# Nanobody substitutions against a polyketide cyclase/dehydrase

Target, a polyketide cyclase/dehydrase: MALAKVSKEFPVAPDRVWTVLTDPHRFEQWLTVHTKWKELPPAQLSAGATMTEVLSIMGMANTITFTVVDYDAPNTTKFSGTGMAGAQISFTLTVTPQGDNNSLVTIDAEFISQMMVGAIGGAIERASTRELDASLTKLAGLLA

Starting nanobody, numbered sequentially along the chain: EVQLVESGGGLVQAGGSLRLSCVASGIDVEKSMLAWYRQPPGNERDWVATILRTLTEYADSVKGRFTVSRDNAKNTLYLQMNSLEPEDTATYYCWDFSHDIWGQGTLVTVSS

Here is the predicted structure of the unmutated complex.
Amino acid sequence: MALAKVSKEFPVAPDRVWTVLTDPHRFEQWLTVHTKWKELPPAQLSAGATMTEVLSIMGMANTITFTVVDYDAPNTTKFSGTGMAGAQISFTLTVTPQGDNNSLVTIDAEFISQMMVGAIGGAIERASTRELDASLTKLAGLLA
Amino acid sequence: EVQLVESGGGLVQAGGSLRLSCVASGIDVEKSMLAWYRQPPGNERDWVATILRTLTEYADSVKGRFTVSRDNAKNTLYLQMNSLEPEDTATYYCWDFSHDIWGQGTLVTVSS
Repeated sequence: MALAKVSKEFPVAPDRVWTVLTDPHRFEQWLTVHTKWKELPPAQLSAGATMTEVLSIMGMANTITFTVVDYDAPNTTKFSGTGMAGAQISFTLTVTPQGDNNSLVTIDAEFISQMMVGAIGGAIERASTRELDASLTKLAGLLA
Repeated sequence: EVQLVESGGGLVQAGGSLRLSCVASGIDVEKSMLAWYRQPPGNERDWVATILRTLTEYADSVKGRFTVSRDNAKNTLYLQMNSLEPEDTATYYCWDFSHDIWGQGTLVTVSS
């Protein structure tokens, strides 16, 4: 199992953050692990929606079909999918209000596979954390 | 086109050794995340070992007995299997993470 959790405070109202954070058409502008869409996502996400994305971590691309398994606007949404060799992959995006004009954004990534153990699991976990931290920095720049 | 071709399987007595090969084309084994899986008769594929750059990891059931390695000049991944047990009987597959490509498999049968 590999887990990556990152958070960043934004001096931006929660609903403005939510609109950008959860727009899949904007991922190319801030999400550093995003490479491209193979199947265009819906204009607005909802539970049960699907999307097919090419992600890259450590220079290794992978194609994953995600399902939106939870959509609680403007608070949290979770995408879940099955990756290669039966790996379970999920991302949870959360906006927590920190007052009217401040937000805490949290991204949780979870990778469950027999091979995500020891040194290899650790390497993927560290690389994912670094990419998601960089992504939140880019998102902060986009919302500034 | 990415291709993986396994070889080296066969019949071996318990306690014996075998070395499996996985010859790759269309990828560079030195820079790839590659794994060995095995499928016992009538069962699902189980993870055996992974190599990523200089890192290796093994399933608990094979630690200390199996070693994964590669020869970059031959673009080949190896699985050295020692102290084989009847429970190691399976079709062994090489797998490439980035392309989700499997080889055709090589059968290992370990007799009592």

All structures and outcomes here are model predictions, untested by experiment.

## Met33Leu

Met33Leu, in CDR1, is predicted to weaken binding relative to the starting design. Leucine touches target Met60 and Met115 just as methionine does, but framework Trp47 loses its backbone hydrogen bond to target Gln114, and other contacts shift. A branched side chain may fit less comfortably than a flexible one. The starting design remains the incumbent, the best so far.

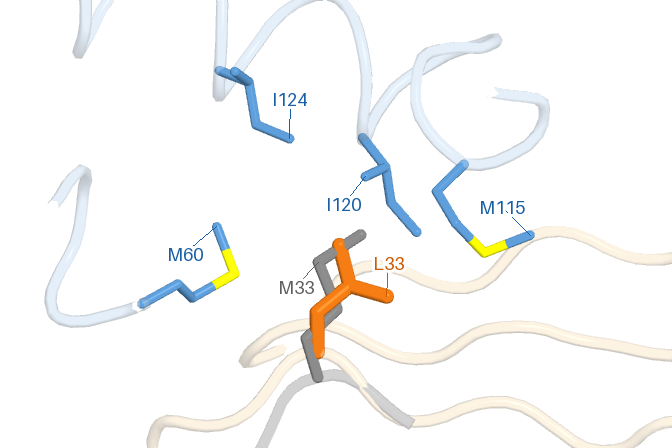
Met33Leu near target Met60 and Met115, with the old side chain gray, the new one orange and target residues blue. The close-ups each come from a single predicted structure, whose polar contacts are dashed; the text follows the consensus of the predictions, so the two can differ.

## Leu52Val/Ser98Asp

This pair is predicted to be strongly deleterious. In the incumbent, CDR2 Leu52 lies against target Met58, Met60 and Ile120, while CDR3 Ser98 grazes target Met60 and Ala61. The new design cannot be placed reliably on the target. Either the shorter hydrophobic side chain or the added charge could be responsible.

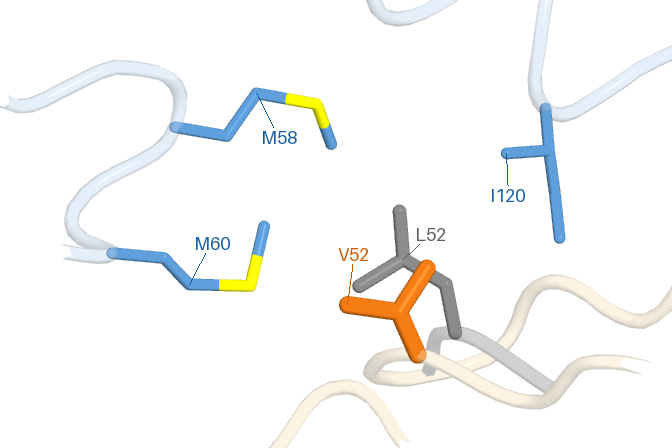
Leu52Val with target Met58, Met60 and Ile120.

## Thr50Asn/Trp95Gln

Together, these substitutions are predicted to improve binding greatly. In CDR2, Asn50 gives up threonine's contact with target Ile120 but hydrogen-bonds to the backbone of target Met115. In CDR3, Gln95 keeps tryptophan's contacts with target Ala85 and Met115 while releasing Met84. Binder Ala35 now reaches target Met115, and binder Met33 reaches target Met116.

Removing the bulky ring may let the surfaces settle together, although this comparison cannot apportion credit. The design becomes the incumbent, carrying both substitutions forward.

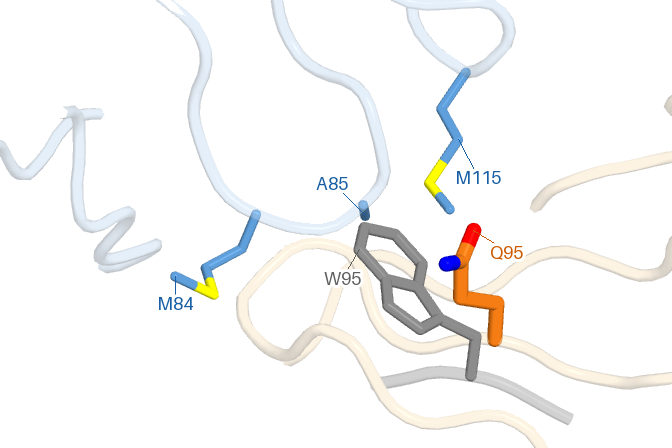
Trp95Gln with target Met84, Ala85 and Met115.

## Leu52Val

On its own, Leu52Val is predicted to impair binding severely. The incumbent's leucine bridges target Met58 and Met60 and the helical Ile120 and Ile124, whereas valine yields no dependable bound structure. Valine is also hydrophobic, but it is shorter and branches closer to the backbone, so it probably cannot fill this site.

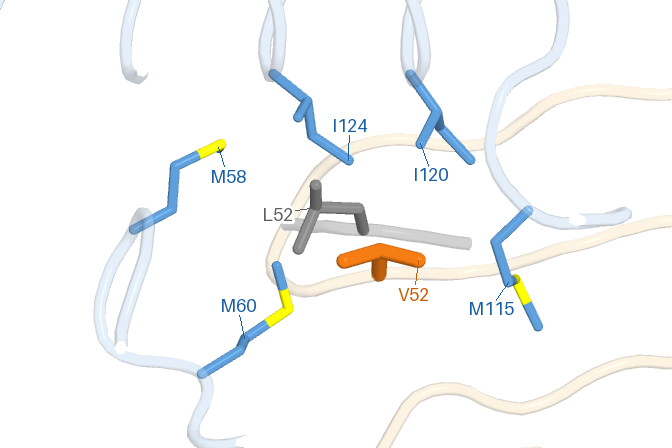
Leu52Val with target Met58, Met60, Ile120 and Ile124.

## Leu52Phe/Phe97Leu

This exchange is predicted to be highly deleterious. It enlarges the residue at the hydrophobic site just described and shrinks CDR3 Phe97, which rests against target Asn62, Ala87, Met115 and Met116. The resulting binding geometry is uncertain, so neither substitution can be singled out. Preserving overall composition does not preserve shape.

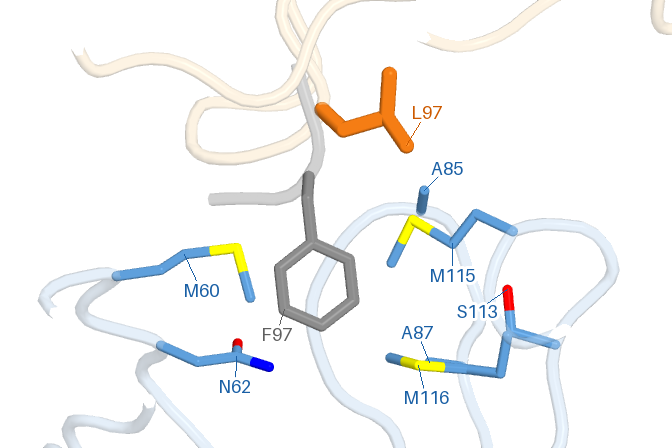
Phe97Leu with target Asn62, Ala87, Met115 and Met116.

## Thr56Val/Ser98Lys

Thr56Val/Ser98Lys is predicted to weaken binding sharply. In the incumbent, CDR2 Thr56 only brushes target Ile120, while Ser98 hydrogen-bonds to the backbone of target Ala61. No convincing complex emerges for the new design. A long, charged lysine may be unable to replace serine's short-range bond, but the valine could also contribute.

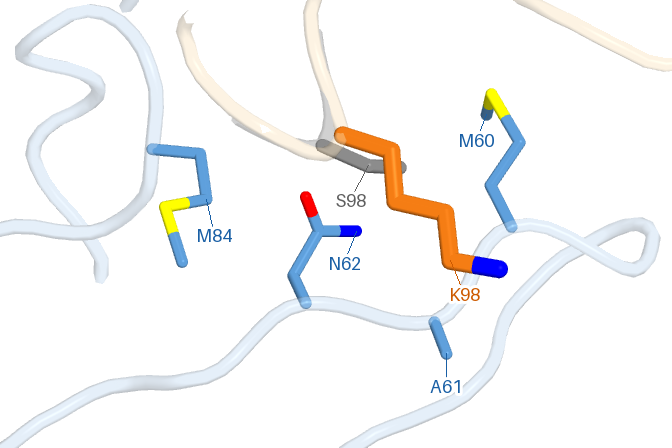
Ser98Lys with target Met60, Ala61 and Asn62.

## Asn50Arg/Leu52Arg

These arginines are predicted to impair binding drastically. They replace Asn50, with its bond to the target Met115 backbone, and Leu52, with its nonpolar contacts, and leave the binder without a well-defined position. Burying large cations among the target's methionines and isoleucines is probably costly, since nothing in that patch offsets their charge.

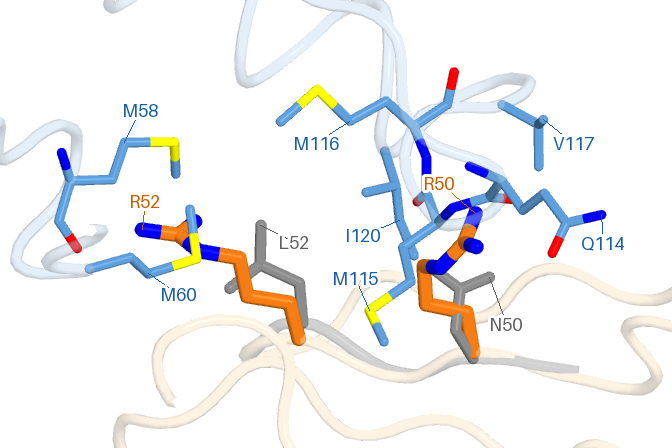
Asn50Arg/Leu52Arg overlaid on the incumbent's pose, with target Met58, Met60, Met115 and Ile120.

## Gln95Thr

Gln95Thr is predicted to be deleterious. Glutamine reaches target Ala85 and Met115, but threonine makes no lasting contact with the target. Binder Asp100 also loses a hydrogen bond to the target Ala85 backbone. Since both side chains are polar and uncharged, the likely difference is reach.

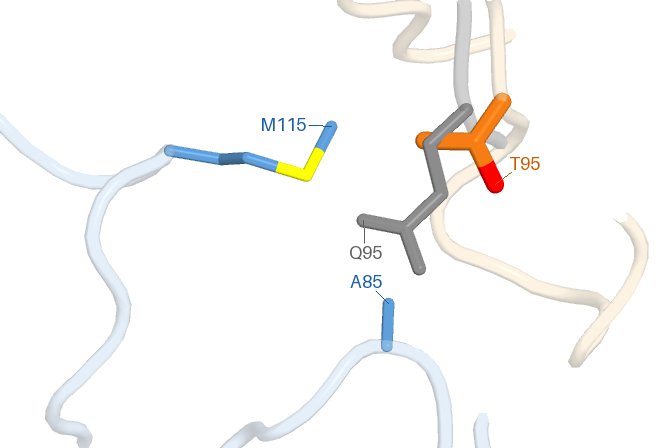
Gln95Thr with target Ala85 and Met115.

## Asn50Thr

Restoring threonine at position 50 is predicted to strengthen binding. Like asparagine, it touches target Met115 and hydrogen-bonds to its backbone, and it also contacts target Ile120. A hydroxyl paired with a methyl group seems well suited to a backbone partner in nonpolar surroundings.

This design becomes the incumbent. It differs from the start only by Trp95Gln, which isolates that substitution as the source of the predicted gain over the starting design.

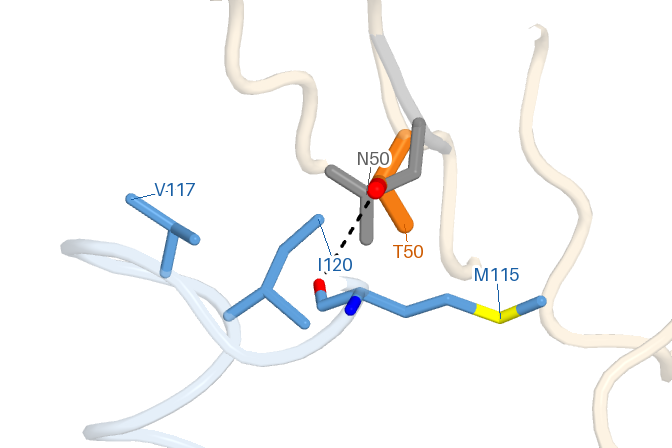
Asn50Thr with target Met115 and Ile120.

## Gln95Gly/Asp96Thr

This CDR3 pair is predicted to weaken binding greatly. Glutamine's packing against target Ala85 and Met115 gives way to glancing contacts, and position 96 remains marginal. Hydrogen bonds from binder Phe97, Ser98 and Asp100 to target Asn62, Ala61 and Ala85, respectively, disappear. The loop appears to shift, though either substitution could cause that.

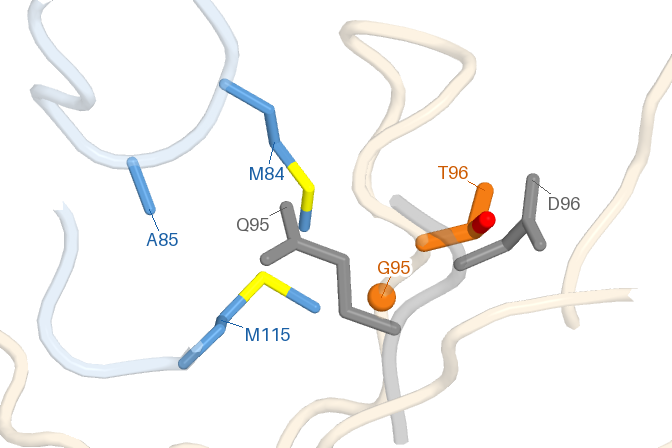
Gln95Gly/Asp96Thr with target Met84, Ala85 and Met115.

## Leu52Tyr

Leu52Tyr is predicted to be strongly deleterious. Tyrosine retains contact with target Met58 but loses Met60, Ile120 and Ile124, and binder Thr50 no longer bonds to the target Met115 backbone. Taken with the valine result, this suggests a site that selects for leucine's size and shape, where a larger ring fits poorly too.

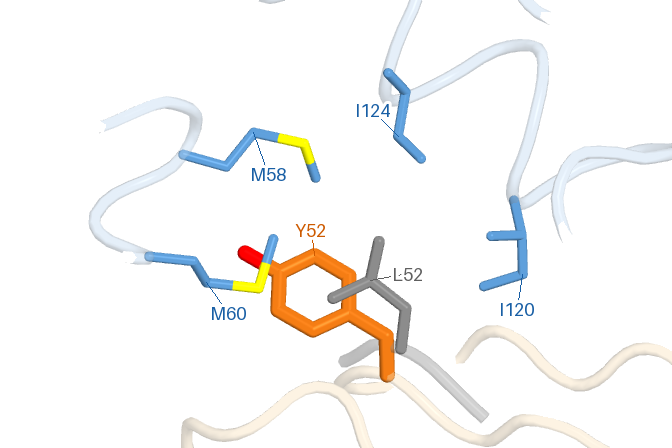
Leu52Tyr with target Met58, Met60, Ile120 and Ile124.

## Ala35Val/Leu55Met

The combination is predicted to impair binding substantially. In CDR1, Val35 touches target Met115 as alanine does. In CDR2, Met55 keeps leucine's contacts with target Ala119 and Ile120 and adds Ala123. However, binder Thr50 loses its hydrogen bond, and binder Leu52 parts from target Met58. Extra bulk at either position may displace these neighbors, so an added contact need not mean a better fit.

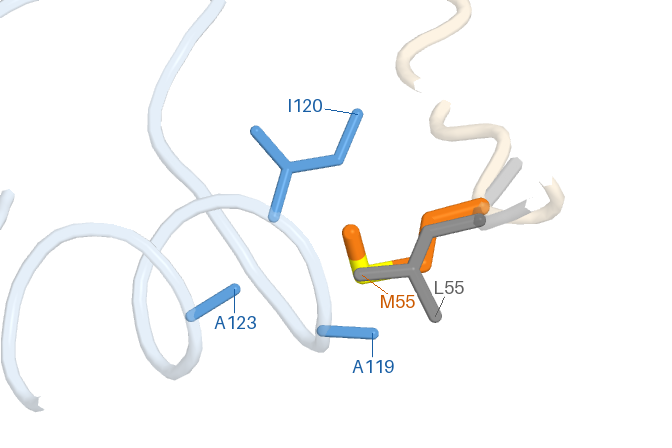
Leu55Met with target Ala119, Ile120 and Ala123.

## Phe97Leu

Phe97Leu alone is predicted to weaken binding severely. Leucine touches target Ala85 and Met115 but gives up phenylalanine's contacts with Asn62, Ala87 and Met116. The hydrogen bond from this residue's backbone to target Asn62 also goes. The broad ring probably both fills the site and positions the CDR3 main chain.

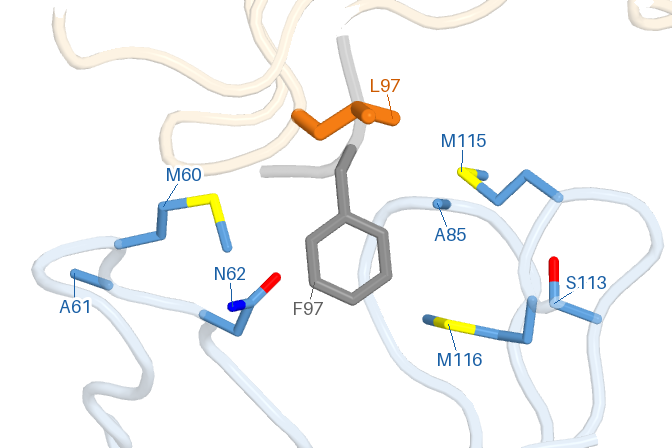
Phe97Leu with target Asn62, Ala85, Met115 and Met116.

## Lys31Leu/Ser98Met

This design is predicted to be markedly deleterious to binding. In CDR1, Lys31 skims target Met60, and leucine finds no persistent partner. Met98 spreads across target Met60, Ala61 and Asn62 but lacks serine's hydrogen bond. Binder Thr50 loses its bond as well, and binder Gln95 loses its packing. The longer residue at 98 may lever the interface apart, although its effect is not isolated.

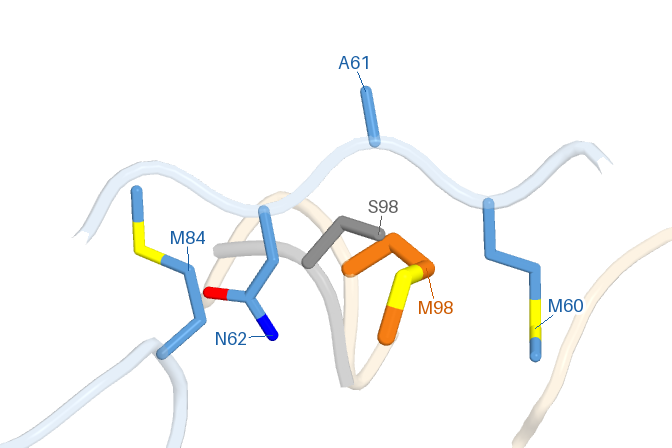
Ser98Met with target Met60, Ala61 and Asn62.

## Thr56Met

Thr56Met is predicted to be neutral. Both side chains make only slight contact with target Ile120, which suggests that this CDR2 position is peripheral enough to accommodate methionine without profiting from it. The incumbent stands.

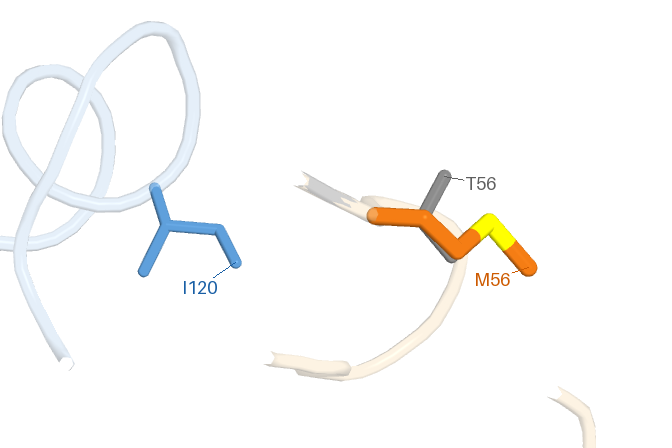
Thr56Met with target Ile120.

## What the predictions favor

The best design overall carries only Trp95Gln. It has a confidently modelled interface and is predicted to improve binding greatly over the start.

Its sequence is: EVQLVESGGGLVQAGGSLRLSCVASGIDVEKSMLAWYRQPPGNERDWVATILRTLTEYADSVKGRFTVSRDNAKNTLYLQMNSLEPEDTATYYCQDFSHDIWGQGTLVTVSS

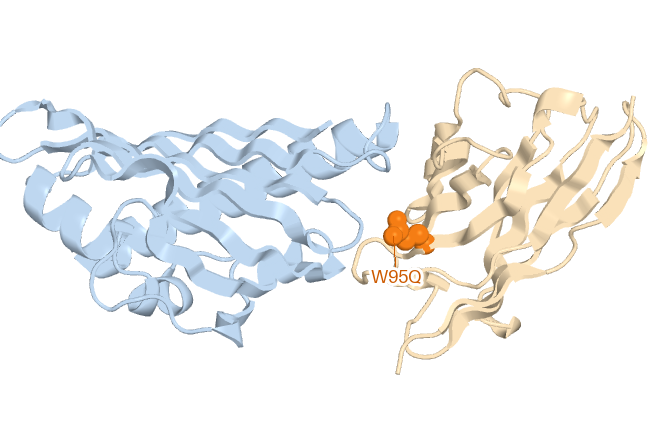
The whole complex, with the target pale blue, the binder pale orange and the side chain that differs from the start as orange spheres.

The target presents a largely nonpolar surface, with backbone groups available for hydrogen bonding. The predictions favor leucine at binder position 52, against target Met58, Met60, Ile120 and Ile124, and phenylalanine at 97, against target Asn62, Ala87, Met115 and Met116. Around target Met115, they favor flexible methionine at 33, threonine's mixed polar and nonpolar character at 50, and glutamine at 95, which offers reach without tryptophan's bulk.

Binder Arg53, Glu57, Ser98 and Asp100 hydrogen-bond to the backbones of target Met58, Ala119, Ala61 and Ala85, respectively, while binder Ala35, Trp47 and Leu55 add packing. None of these is varied alone, so their individual importance is uncertain, although every design that replaces Ser98 fares much worse.

The predictions argue against shortening or enlarging Leu52, shrinking Gln95 or Phe97, and placing arginines at both 50 and 52. Above all, they favor side chains that fit the hydrophobic surface closely while leaving the hydrogen bonds to the target backbone intact.